# Fitting an antibody Fv to the strands and helix of an Sm-like protein

How do you grip a surface where hydrophobic side chains sit right beside charged ones? This site on the like-Sm ribonucleoprotein core from Vulcanisaeta mixes valines and an isoleucine with aspartates, amides and basic residues. A binder has to cover the greasy parts without leaving the polar groups stripped of water and unpaired.

Target sequence: MERPQQPMKTLQKLVGKHVTIRLKNNKVLRGVLVNYDDCMNLIIDEGEELDQKGENVVVKYGRLVIRGTQVLYITSEETMG

Starting Fv: VH: QVQLQESGPGLVKPSETLSLTCTVSGFSVSSSQWHWVRQAPGKGLEWLGVINSNGNPHYNTPFTSRLTISVDTSKNQFSLKLSSVTAADTAVYYCARMESLSLGHWGQGTLVTVSS VL: EIVLTQSPDFQSVTPKEKVTITCRASQSVFQYLHWYQQKPDQSPKLLIKHASTLESGIPSRFSGSGSGTDFTLTINSLEAEDAATYYCQQGVSIRPTFGQGTKLEIK

Here is the predicted structure of the unmutated complex.
């Protein structure tokens, strides 16, 4: 069970990295975390929505802003092999 | 009360390395994104690169082979080194802090002249 | 790379007149477009962030508007101290970029 661990310092470490983002509505997104603002809104480049298995792209967004209030958690893709 | 101050030699010979340091006071260098921006005489602002809190830099594409940005947490400083300089690298160099996606704090700038 | 194009490059303006400067982005930057004032021999000074939010201490004669790709900086009643070069900057990408600048002079 994932727990929110999104302090501002942790998010700063993810800037420039490929991330996977799970939303409160159970959607899974991925892309490059380009930046974030004071409201914890996330700016994502090359953003894609994945299916529930996390295997196939079902929607391509390109650049998007994800509202911080909709984020359940965010993880780095560095360990995705 | 965040203050940034650039320091380093004002004159650098061609082909040598330009080296500057930005001293940060009133805020921890570990807690923000720190940028270098330069301005050639009579020209506009040119972004050079950034270093984030985990020490990972990102550089503007033309400078990737010549530019190094680093941080020294013990001195609360971050630094720029630009190798193989030419007269085209003559500029005022600014350090700046990004906050809320904008550059809200700037140093005073330091002129670096590349001349024989 | 996101290119920002300002217009005009230069404008000579009578005091107390309204001044409008535009910035056009090559791709959407949402609201993350910022305006700076730079006077001769000084560092840039942040005036407006996020398209329309005035920084603390900036006179209310300055205002900003726009979203996406088209943005405007307005000075409603120009004062002599507003003679400067103005830059826009996008903060949406990890590699921020600046417009080429707009120089304002007072007649």
């Amino acid at each position: 069970m994932e727990r929110p661990q999104q302090p501002m310092k942790t998010l700063q470490k993810l800037v420039g990295k490929h991330v996977t983002i799970r939303l409160k509505n159970n959607k899974v997104l991925r892309g490059v975390l380009v930046n974030y603002d004071d409201c914890m809104n996330l700016i994502i480049d090359e953003g894609e929505e994945l299916d529930q298995k996390g295997e196939n792209v079902v929607v391509k967004y390109g650049r998007l802003v994800i509202r911080g209030t909709q984020v359940l958690y965010i993880t780095s893709e560095e360990t995705m092999g | 009360q965040v203050q940034l101050q650039e320091s380093g030699p004002g004159l650098v010979k061609p082909s040598e390395t330009l080296s500057l340091t930005c001293t940060v006071s009133g805020f921890s260098v570990s807690s923000s994104q720190w940028h270098w921006v330069r301005q050639a005489p009579g020209k506009g602002l040119e972004w050079l690169g950034v270093i984030n809190s985990n020490g990972n830099p990102h550089y503007n594409t033309p400078f990737t082979s010549r530019l190094t940005i680093s941080v020294d947490t013990s001195k609360n400083q971050f630094s720029l080194k630009l190798s193989s300089v030419t007269a085209a690298d003559t500029a005022v160099y600014y350090c700046a802090r990004m906050e809320s996606l904008s550059l809200g704090h700037w140093g005073q700038g330091t002129l670096v002249t590349v001349s024989s | 790379e996101i290119v920002l194009t300002q217009s005009p490059d230069f404008q000579s303006v009578t005091p107390k007149e309204k001044v409008t400067i535009t910035c056009r982005a090559s791709q959407s930057v949402f609201q993350y477009l910022h305006w700076y004032q730079q006077k001769p021999d000084q560092s840039p000074k942040l005036l407006i962030k996020h398209a329309s939010t005035l920084e603390s201490g900036i006179p209310s004669r300055f205002s900003g508007s726009g979203s996406g790709t088209d943005f405007t900086l307005t000075i409603n009643s120009l004062e002599a101290e507003d003679a400067a070069t103005y830059y826009c900057q996008q903060g949406v990408s990890i590699r921020p970029t600046f417009g080429q600048g707009t120089k304002l002079e007072i007649k």

All structures and binding effects here are computed, and none has been tested at the bench. Numbering is sequential along each chain. H: and L: mark the binder's heavy and light chains, and unprefixed residues belong to the target. Each mutant is compared with the reference, the best design up to that point.

## The light chain over the strands, the heavy chain by the helix

We begin with L:Y32->Q in CDR-L1, where the tyrosine hydrogen-bonds to D37 and rests against D37 and I43. Upon this substitution, the complex is predicted to form less readily. The mutant cannot be placed reliably, so its contacts are unknown. Glutamine can still donate a hydrogen bond, which suggests that the ring's shape and surface matter.

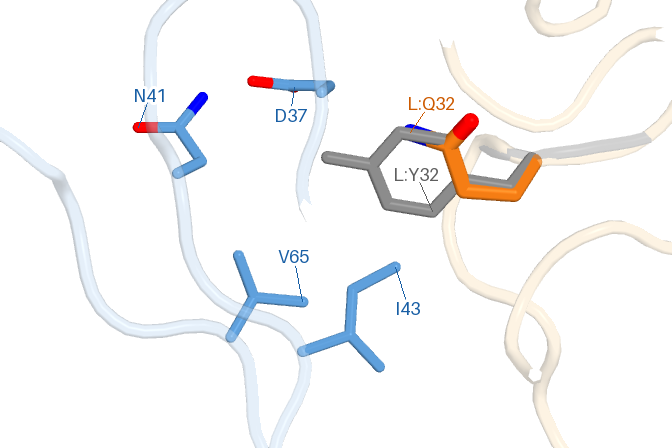
L:Y32->Q laid onto the reference pose, with the old side chain gray, the new one orange, and target residues D37, N41, I43 and V65 blue. In every panel, a dashed line is a polar contact in that particular model; only those that persist from model to model count as bonds in the text.

The H:S30->Y/L:S93->H mutant enlarges two peripheral serines. H:S30 in CDR-H1 has no lasting target contact, while L:S93 in CDR-L3 grazes V34, N35 and R63. It is the weaker binder in the model, and no dependable pose emerges. Either ring might crowd the edge of the interface, but we cannot tell which is responsible.

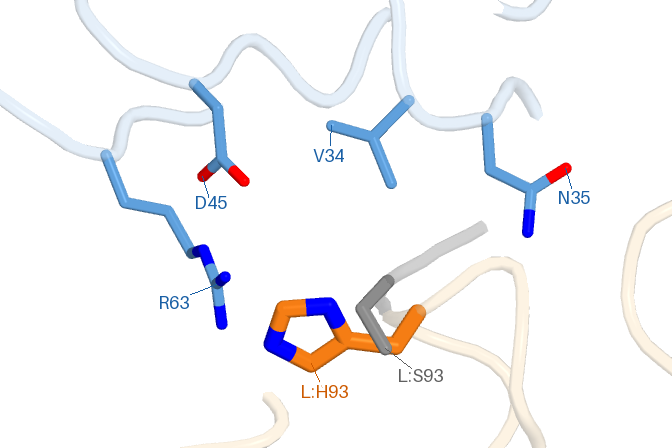
L:S93->H beside target residues V34, N35, D45 and R63.

Let's talk about H:N54->Q/L:S93->Q. It changes the same light-chain serine along with a CDR-H2 asparagine that hydrogen-bonds to the backbone of K13, in the helix. Predicted binding stays about the same. L:Q93 lies against V34 and makes a backbone hydrogen bond to N35, and L:Q27 picks up R63, but H:Q54 only brushes K9, Q12 and K13. The gains may simply offset the lost bond, and neither substitution is kept.

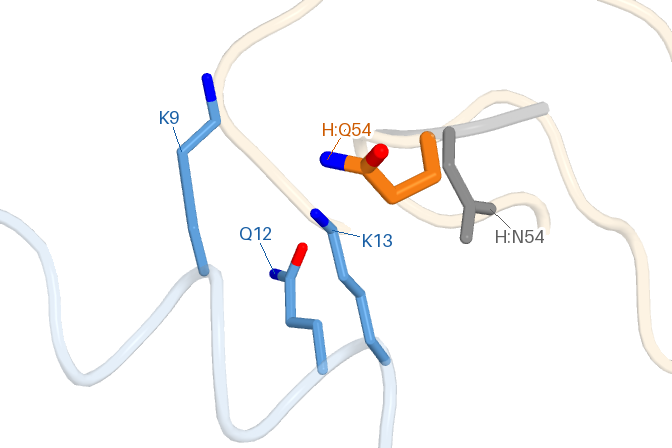
H:N54->Q near K9, Q12 and K13, with the old binder laid onto the new pose.

L:F30->V/L:Y32->F alters both aromatics of CDR-L1. L:F30 lies across R63, L64 and V65, and L:Y32 spans D37 and I43. Against the target, this mutant shows a computed loss in affinity. Its placement is uncertain, but chemically it gives up both a broad packing surface and the hydroxyl that can bond to D37. Either could account for the loss.

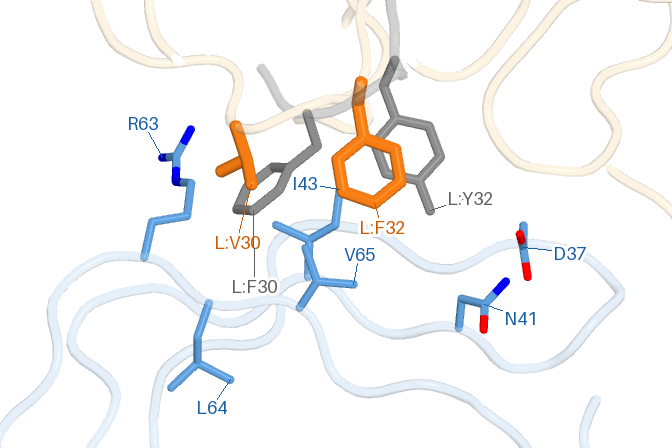
L:F30->V/L:Y32->F with D37, I43, R63, L64 and V65.

L:F30->I/L:S93->Y puts a branched side chain in place of the ring on R63, L64 and V65, and a ring in place of the serine skimming V34. With these substitutions, the complex is expected to form less readily. There is no trustworthy pose to inspect. Both mutants with a beta-branched residue at L:30 fare poorly, but each carries a second change, so a dislike of that shape is only a possibility.

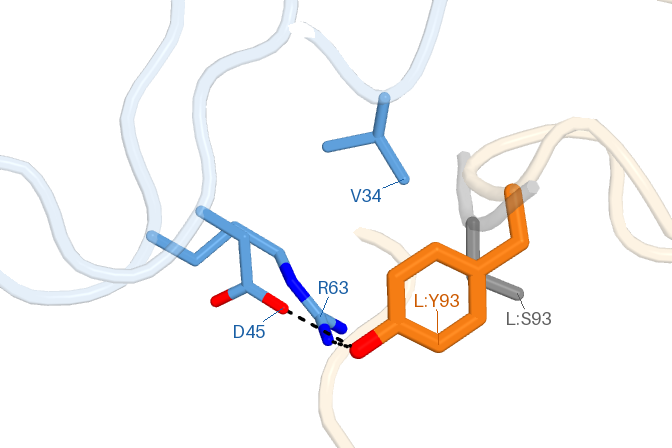
L:S93->Y beside V34, D45 and R63.

The L:G91->E/L:I94->Y mutant is built at two CDR-L3 positions with only glancing contacts, L:G91 to N35 and L:I94 to V15 and V34. It is predicted to bind more weakly than the reference, and it finds no well-defined position. Light contact need not mean spare room: a glutamate replacing glycine could clash or strain the loop, and the tyrosine may also be too large.

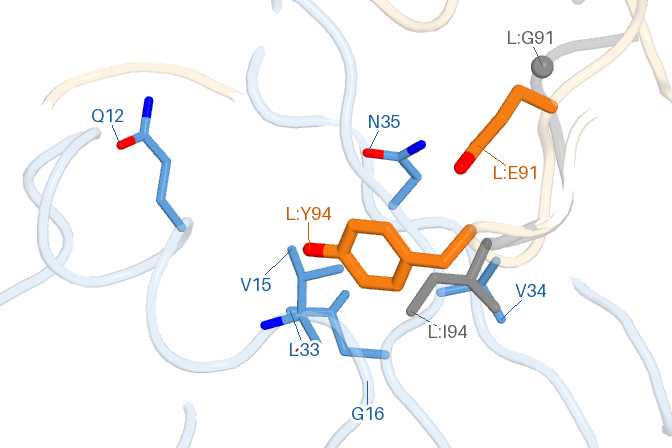
L:G91->E/L:I94->Y laid onto the reference pose, near Q12, V15, V34 and N35.

## The heavy-chain loops at the lysines and aspartates

Now consider H:N54->S, which shortens the side chain bonded to the K13 backbone. It leaves modelled binding about where it was. The serine loses the bond and just reaches K13, so that bond probably contributes little, as is common where water can stand in. The reference keeps its asparagine.

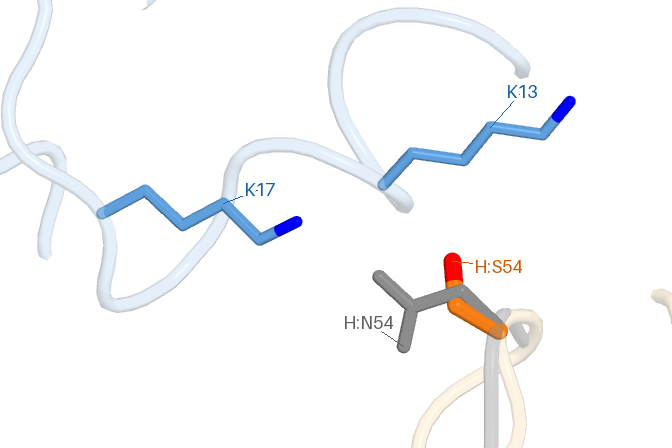
H:N54->S with K13 and K17.

H:S100->N changes a CDR-H3 serine that hydrogen-bonds to D38. The result is no appreciable change in predicted affinity. Yet the asparagine sits against D37 and D38, and bonds to both the side chain and the backbone of D38. The cost of dehydrating these polar groups may cancel what the extra contacts earn. The serine stays.

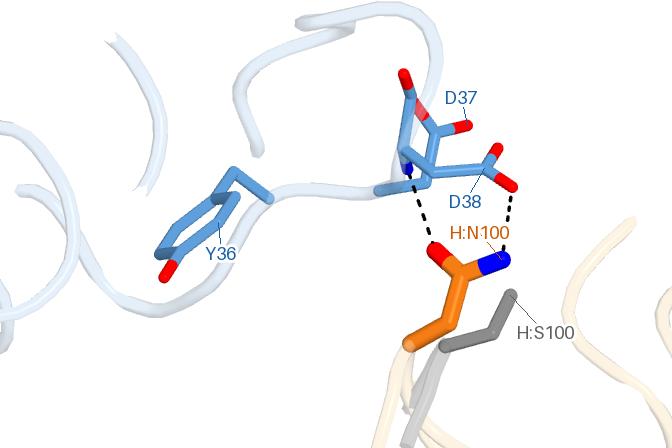
H:S100->N with Y36, D37 and D38.

H:S32->M/H:L101->A lengthens a CDR-H1 serine at the fringe of Q12 and trims the CDR-H3 leucine that covers N35, Y36 and D37. Upon this pair of substitutions, the modelled complex forms less readily. No pose is convincing. Alanine would plausibly leave a gap over the strand, although the methionine may share the blame.

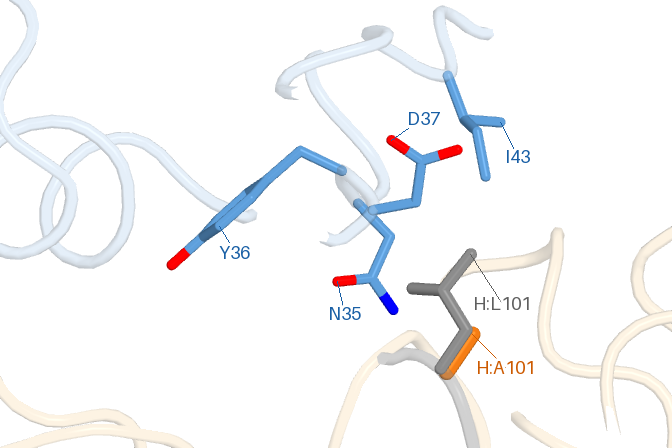
H:L101->A laid onto the reference pose, over N35, Y36, D37 and I43.

H:L101->F/L:F30->L is built from a reference that is still the starting Fv. The leucine on N35, Y36 and D37 becomes aromatic, while the phenylalanine on R63, L64 and V65 becomes aliphatic. This mutant is predicted to be the stronger binder, and it becomes the reference.

H:F101 keeps the leucine's partners and extends to N41 and I43, while L:L30 holds only R63. The whole pose shifts. H:Q33 gains a hydrogen bond to the Y36 backbone, L:Q27 gains one to R63, and H:N54 settles against K9. Meanwhile L:Y32 lets go of D37, and H:S100 loses its bond to D38. Broader coverage of the strands by the ring is a likely benefit, though this pair alone cannot assign the credit.

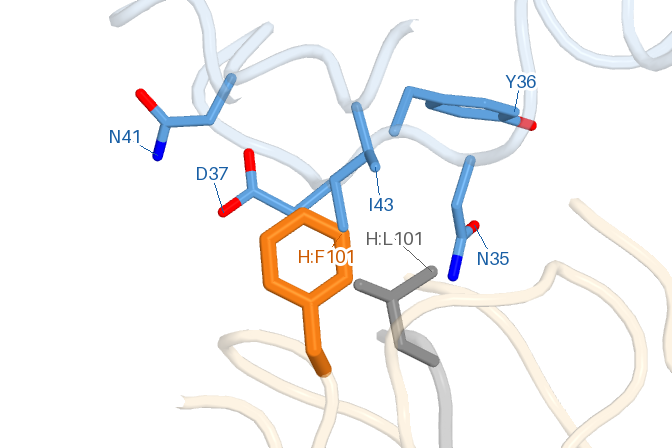
H:L101->F with N35, Y36, D37, N41 and I43.

Take H:S32->K/H:F101->K next. H:S32 now lies just within reach of D38, and H:F101 covers the patch from N35 to I43. The pair hurts predicted binding badly, leaving no reliable pose. Lysines might seem natural partners for D37 and D38, but a flexible, charged chain is probably a poor replacement for a packed ring. The effect of H:K32 cannot be separated out.

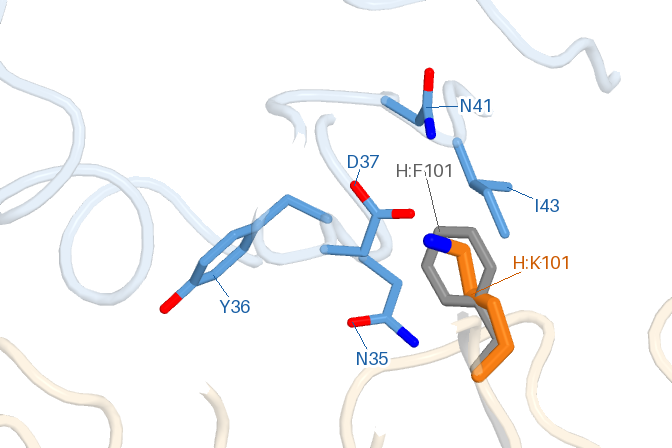
H:F101->K laid onto the reference pose, with N35, Y36, D37, N41 and I43.

H:N54->D puts a charge on a residue that, in the shifted pose, leans on K9 and hydrogen-bonds to its backbone. Here we get a gain in computed affinity, and the aspartate is carried forward. H:D54 makes only faint contact with K9 and T10, while H:Q33 now packs against Y36. The local contacts do not explain the gain. Longer-range attraction to K9 and K13 is one possibility.

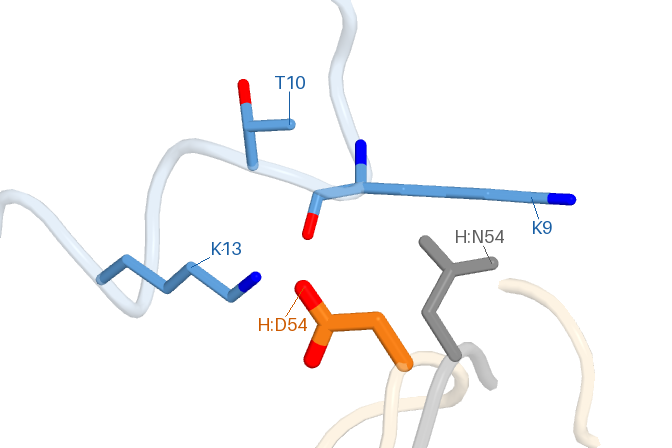
H:N54->D near K9, T10 and K13.

## The surface around N35 and Y36

H:F101->L restores the original leucine in place of the ring on N35, Y36, D37, N41 and I43. Upon this reversal, the complex is predicted to form less readily. Leucine retains only D37, and H:Q33 loses its hold on N35 and Y36. H:N52 and H:H58 gain hydrogen bonds to Q12, but H:E99 comes close to the like-charged D38. This single change isolates the value of phenylalanine in this background, and suggests that it also helps seat H:Q33.

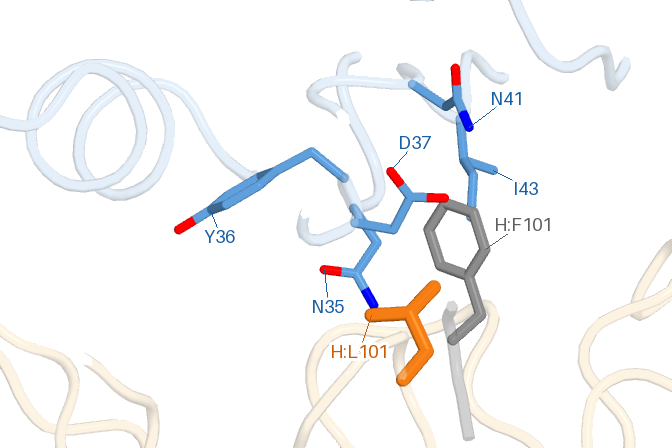
H:F101->L with N35, Y36, D37, N41 and I43.

The H:Q33->Y/H:N52->L mutant replaces two amides. H:Q33 in CDR-H1 bonds to N35 and the Y36 backbone while resting on Y36, and H:N52 in CDR-H2 bonds to the K9 backbone and touches Q12. In the model, it is a far weaker binder.

The tyrosine lies along Y36, D37 and D38 and bonds to the backbone of the first two, but the N35 bond is gone. The leucine keeps only the Q12 contact. Although L:L30 gains L64, H:N56 and H:H58 lose their hydrogen bonds to Q12, and H:N56 leaves K13. The two substitutions together seem to dismantle a polar network that their new contacts cannot replace.

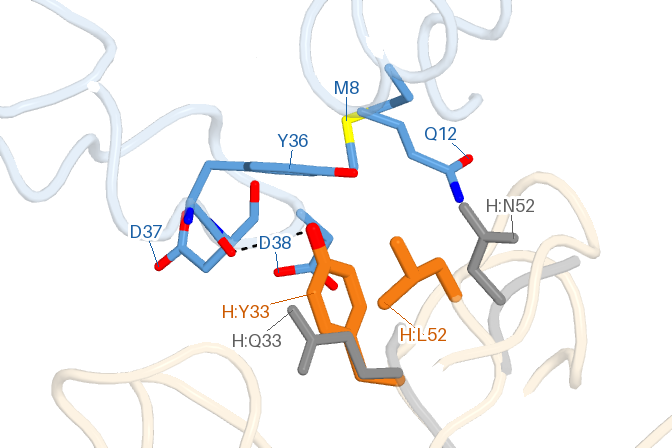
H:Q33->Y/H:N52->L near M8, Q12, Y36, D37 and D38, with the old binder laid onto the new pose.

Let's look at L:S93->H by itself. In the current reference, this serine makes a backbone hydrogen bond to N35. The substitution helps predicted binding and joins the reference. Histidine keeps that bond, covers V34 and adds a hydrogen bond to R63, while neighbouring L:I94 trades packing on N35 for Q12. A compact, polar ring plausibly suits a spot between a valine and an arginine. The same substitution lost ground when paired with H:S30->Y, so either that partner was at fault or histidine needs the changes made since.

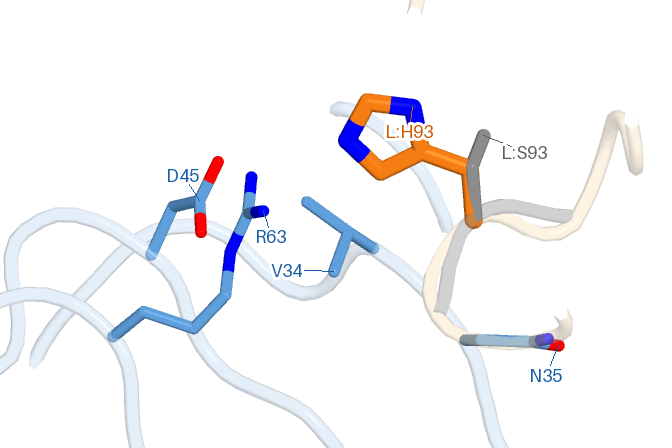
L:S93->H with V34, N35, D45 and R63.

H:F101->R offers a flat, positively charged group in place of the ring spanning N35, Y36, D37, N41 and I43. The outcome is a large loss in predicted affinity, with no credible placement of the mutant. With nothing else changed, the arginine is responsible. Any pairing with D37 presumably fails to repay the lost packing and the cost of burying a charge.

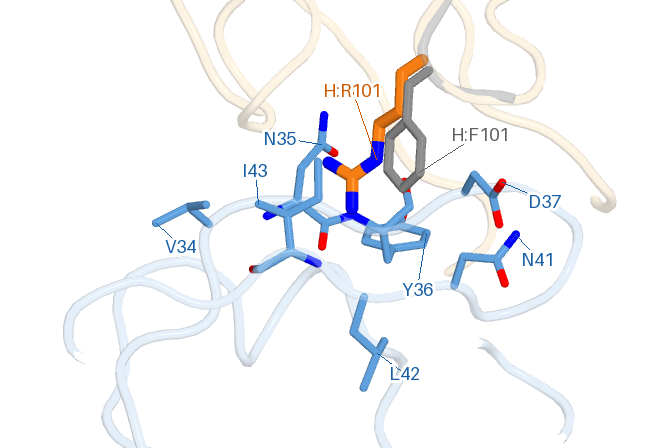
H:F101->R laid onto the reference pose, with N35, Y36, D37, N41 and I43.

H:S100->Y/L:I94->A changes both CDR3 loops. H:S100 now bonds to D38 through its backbone, while L:I94 sits against Q12 and V15 and pairs backbone to backbone with V34. Upon these substitutions, the complex is expected to form much less readily. The pose is too uncertain to read. Alanine could keep the backbone bond but would give up the packing, and tyrosine may crowd the loop at D38. Either or both could matter.

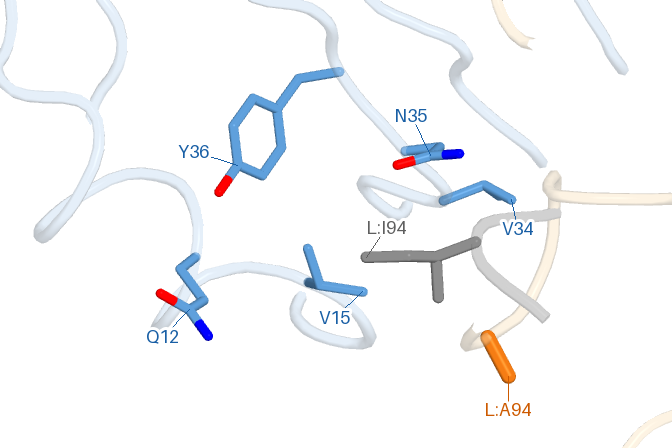
L:I94->A with Q12, V15, V34, N35 and Y36.

## The interface as a whole

The best design carries H:N54->D/H:L101->F/L:F30->L/L:S93->H. It is predicted to bind far better than the starting Fv, although confidence in its modelled interface is only moderate.

Final Fv: VH: QVQLQESGPGLVKPSETLSLTCTVSGFSVSSSQWHWVRQAPGKGLEWLGVINSDGNPHYNTPFTSRLTISVDTSKNQFSLKLSSVTAADTAVYYCARMESFSLGHWGQGTLVTVSS VL: EIVLTQSPDFQSVTPKEKVTITCRASQSVLQYLHWYQQKPDQSPKLLIKHASTLESGIPSRFSGSGSGTDFTLTINSLEAEDAATYYCQQGVHIRPTFGQGTKLEIK

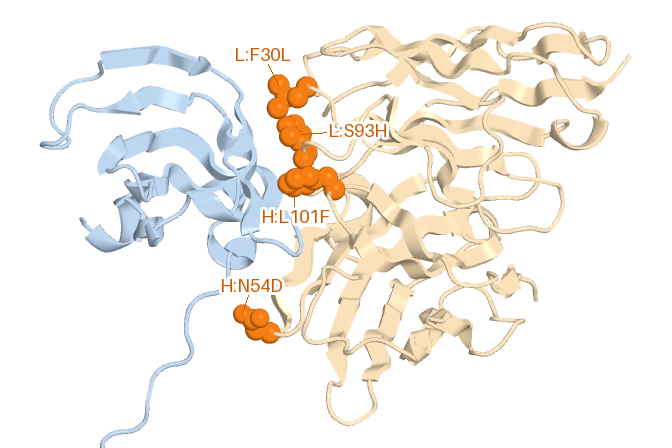
The final complex, with the target pale blue, the binder pale orange, and side chains that differ from the start as orange spheres.

The predictions favor an uncharged aromatic ring at H:101, spread over N35, Y36, D37, N41 and I43. Phenylalanine does better there than leucine, and much better than arginine despite the nearby aspartates. Around it, the favored model has a glutamine at H:33 bonding to N35 and Y36, with the polar H:N52, H:N56 and H:H58 gathered on Q12. Aspartate is preferred to asparagine at H:54, near the lysines, and serine suffices at H:100. H:E99 remains close to D38, a possible repulsion that no substitution at H:99 has tested.

On the light chain, the predictions favor histidine at L:93, between V34 and R63, and tyrosine at L:32, which ends up on I43 and V65. Aliphatic side chains supply further packing: L:L30 on R63, L:V92 on I43 and R63, and L:I94 on Q12 and V15. Their individual contributions are not isolated. L:Q27 and the L:S28 backbone bond to R63, while the CDR-L3 backbone, including L:G91, bonds to V34 and N35.

The clearest thing to avoid is positive charge at H:101. The paired substitutions also argue, less directly, against replacing the amides at H:33 and H:52 with bulkier or greasier groups, and against drastic size changes at H:100, L:91 and L:94. Extra polar contacts alone do not ensure a predicted gain. The models favor keeping the strands well covered, with hydrogen-bonding partners arranged around that packing.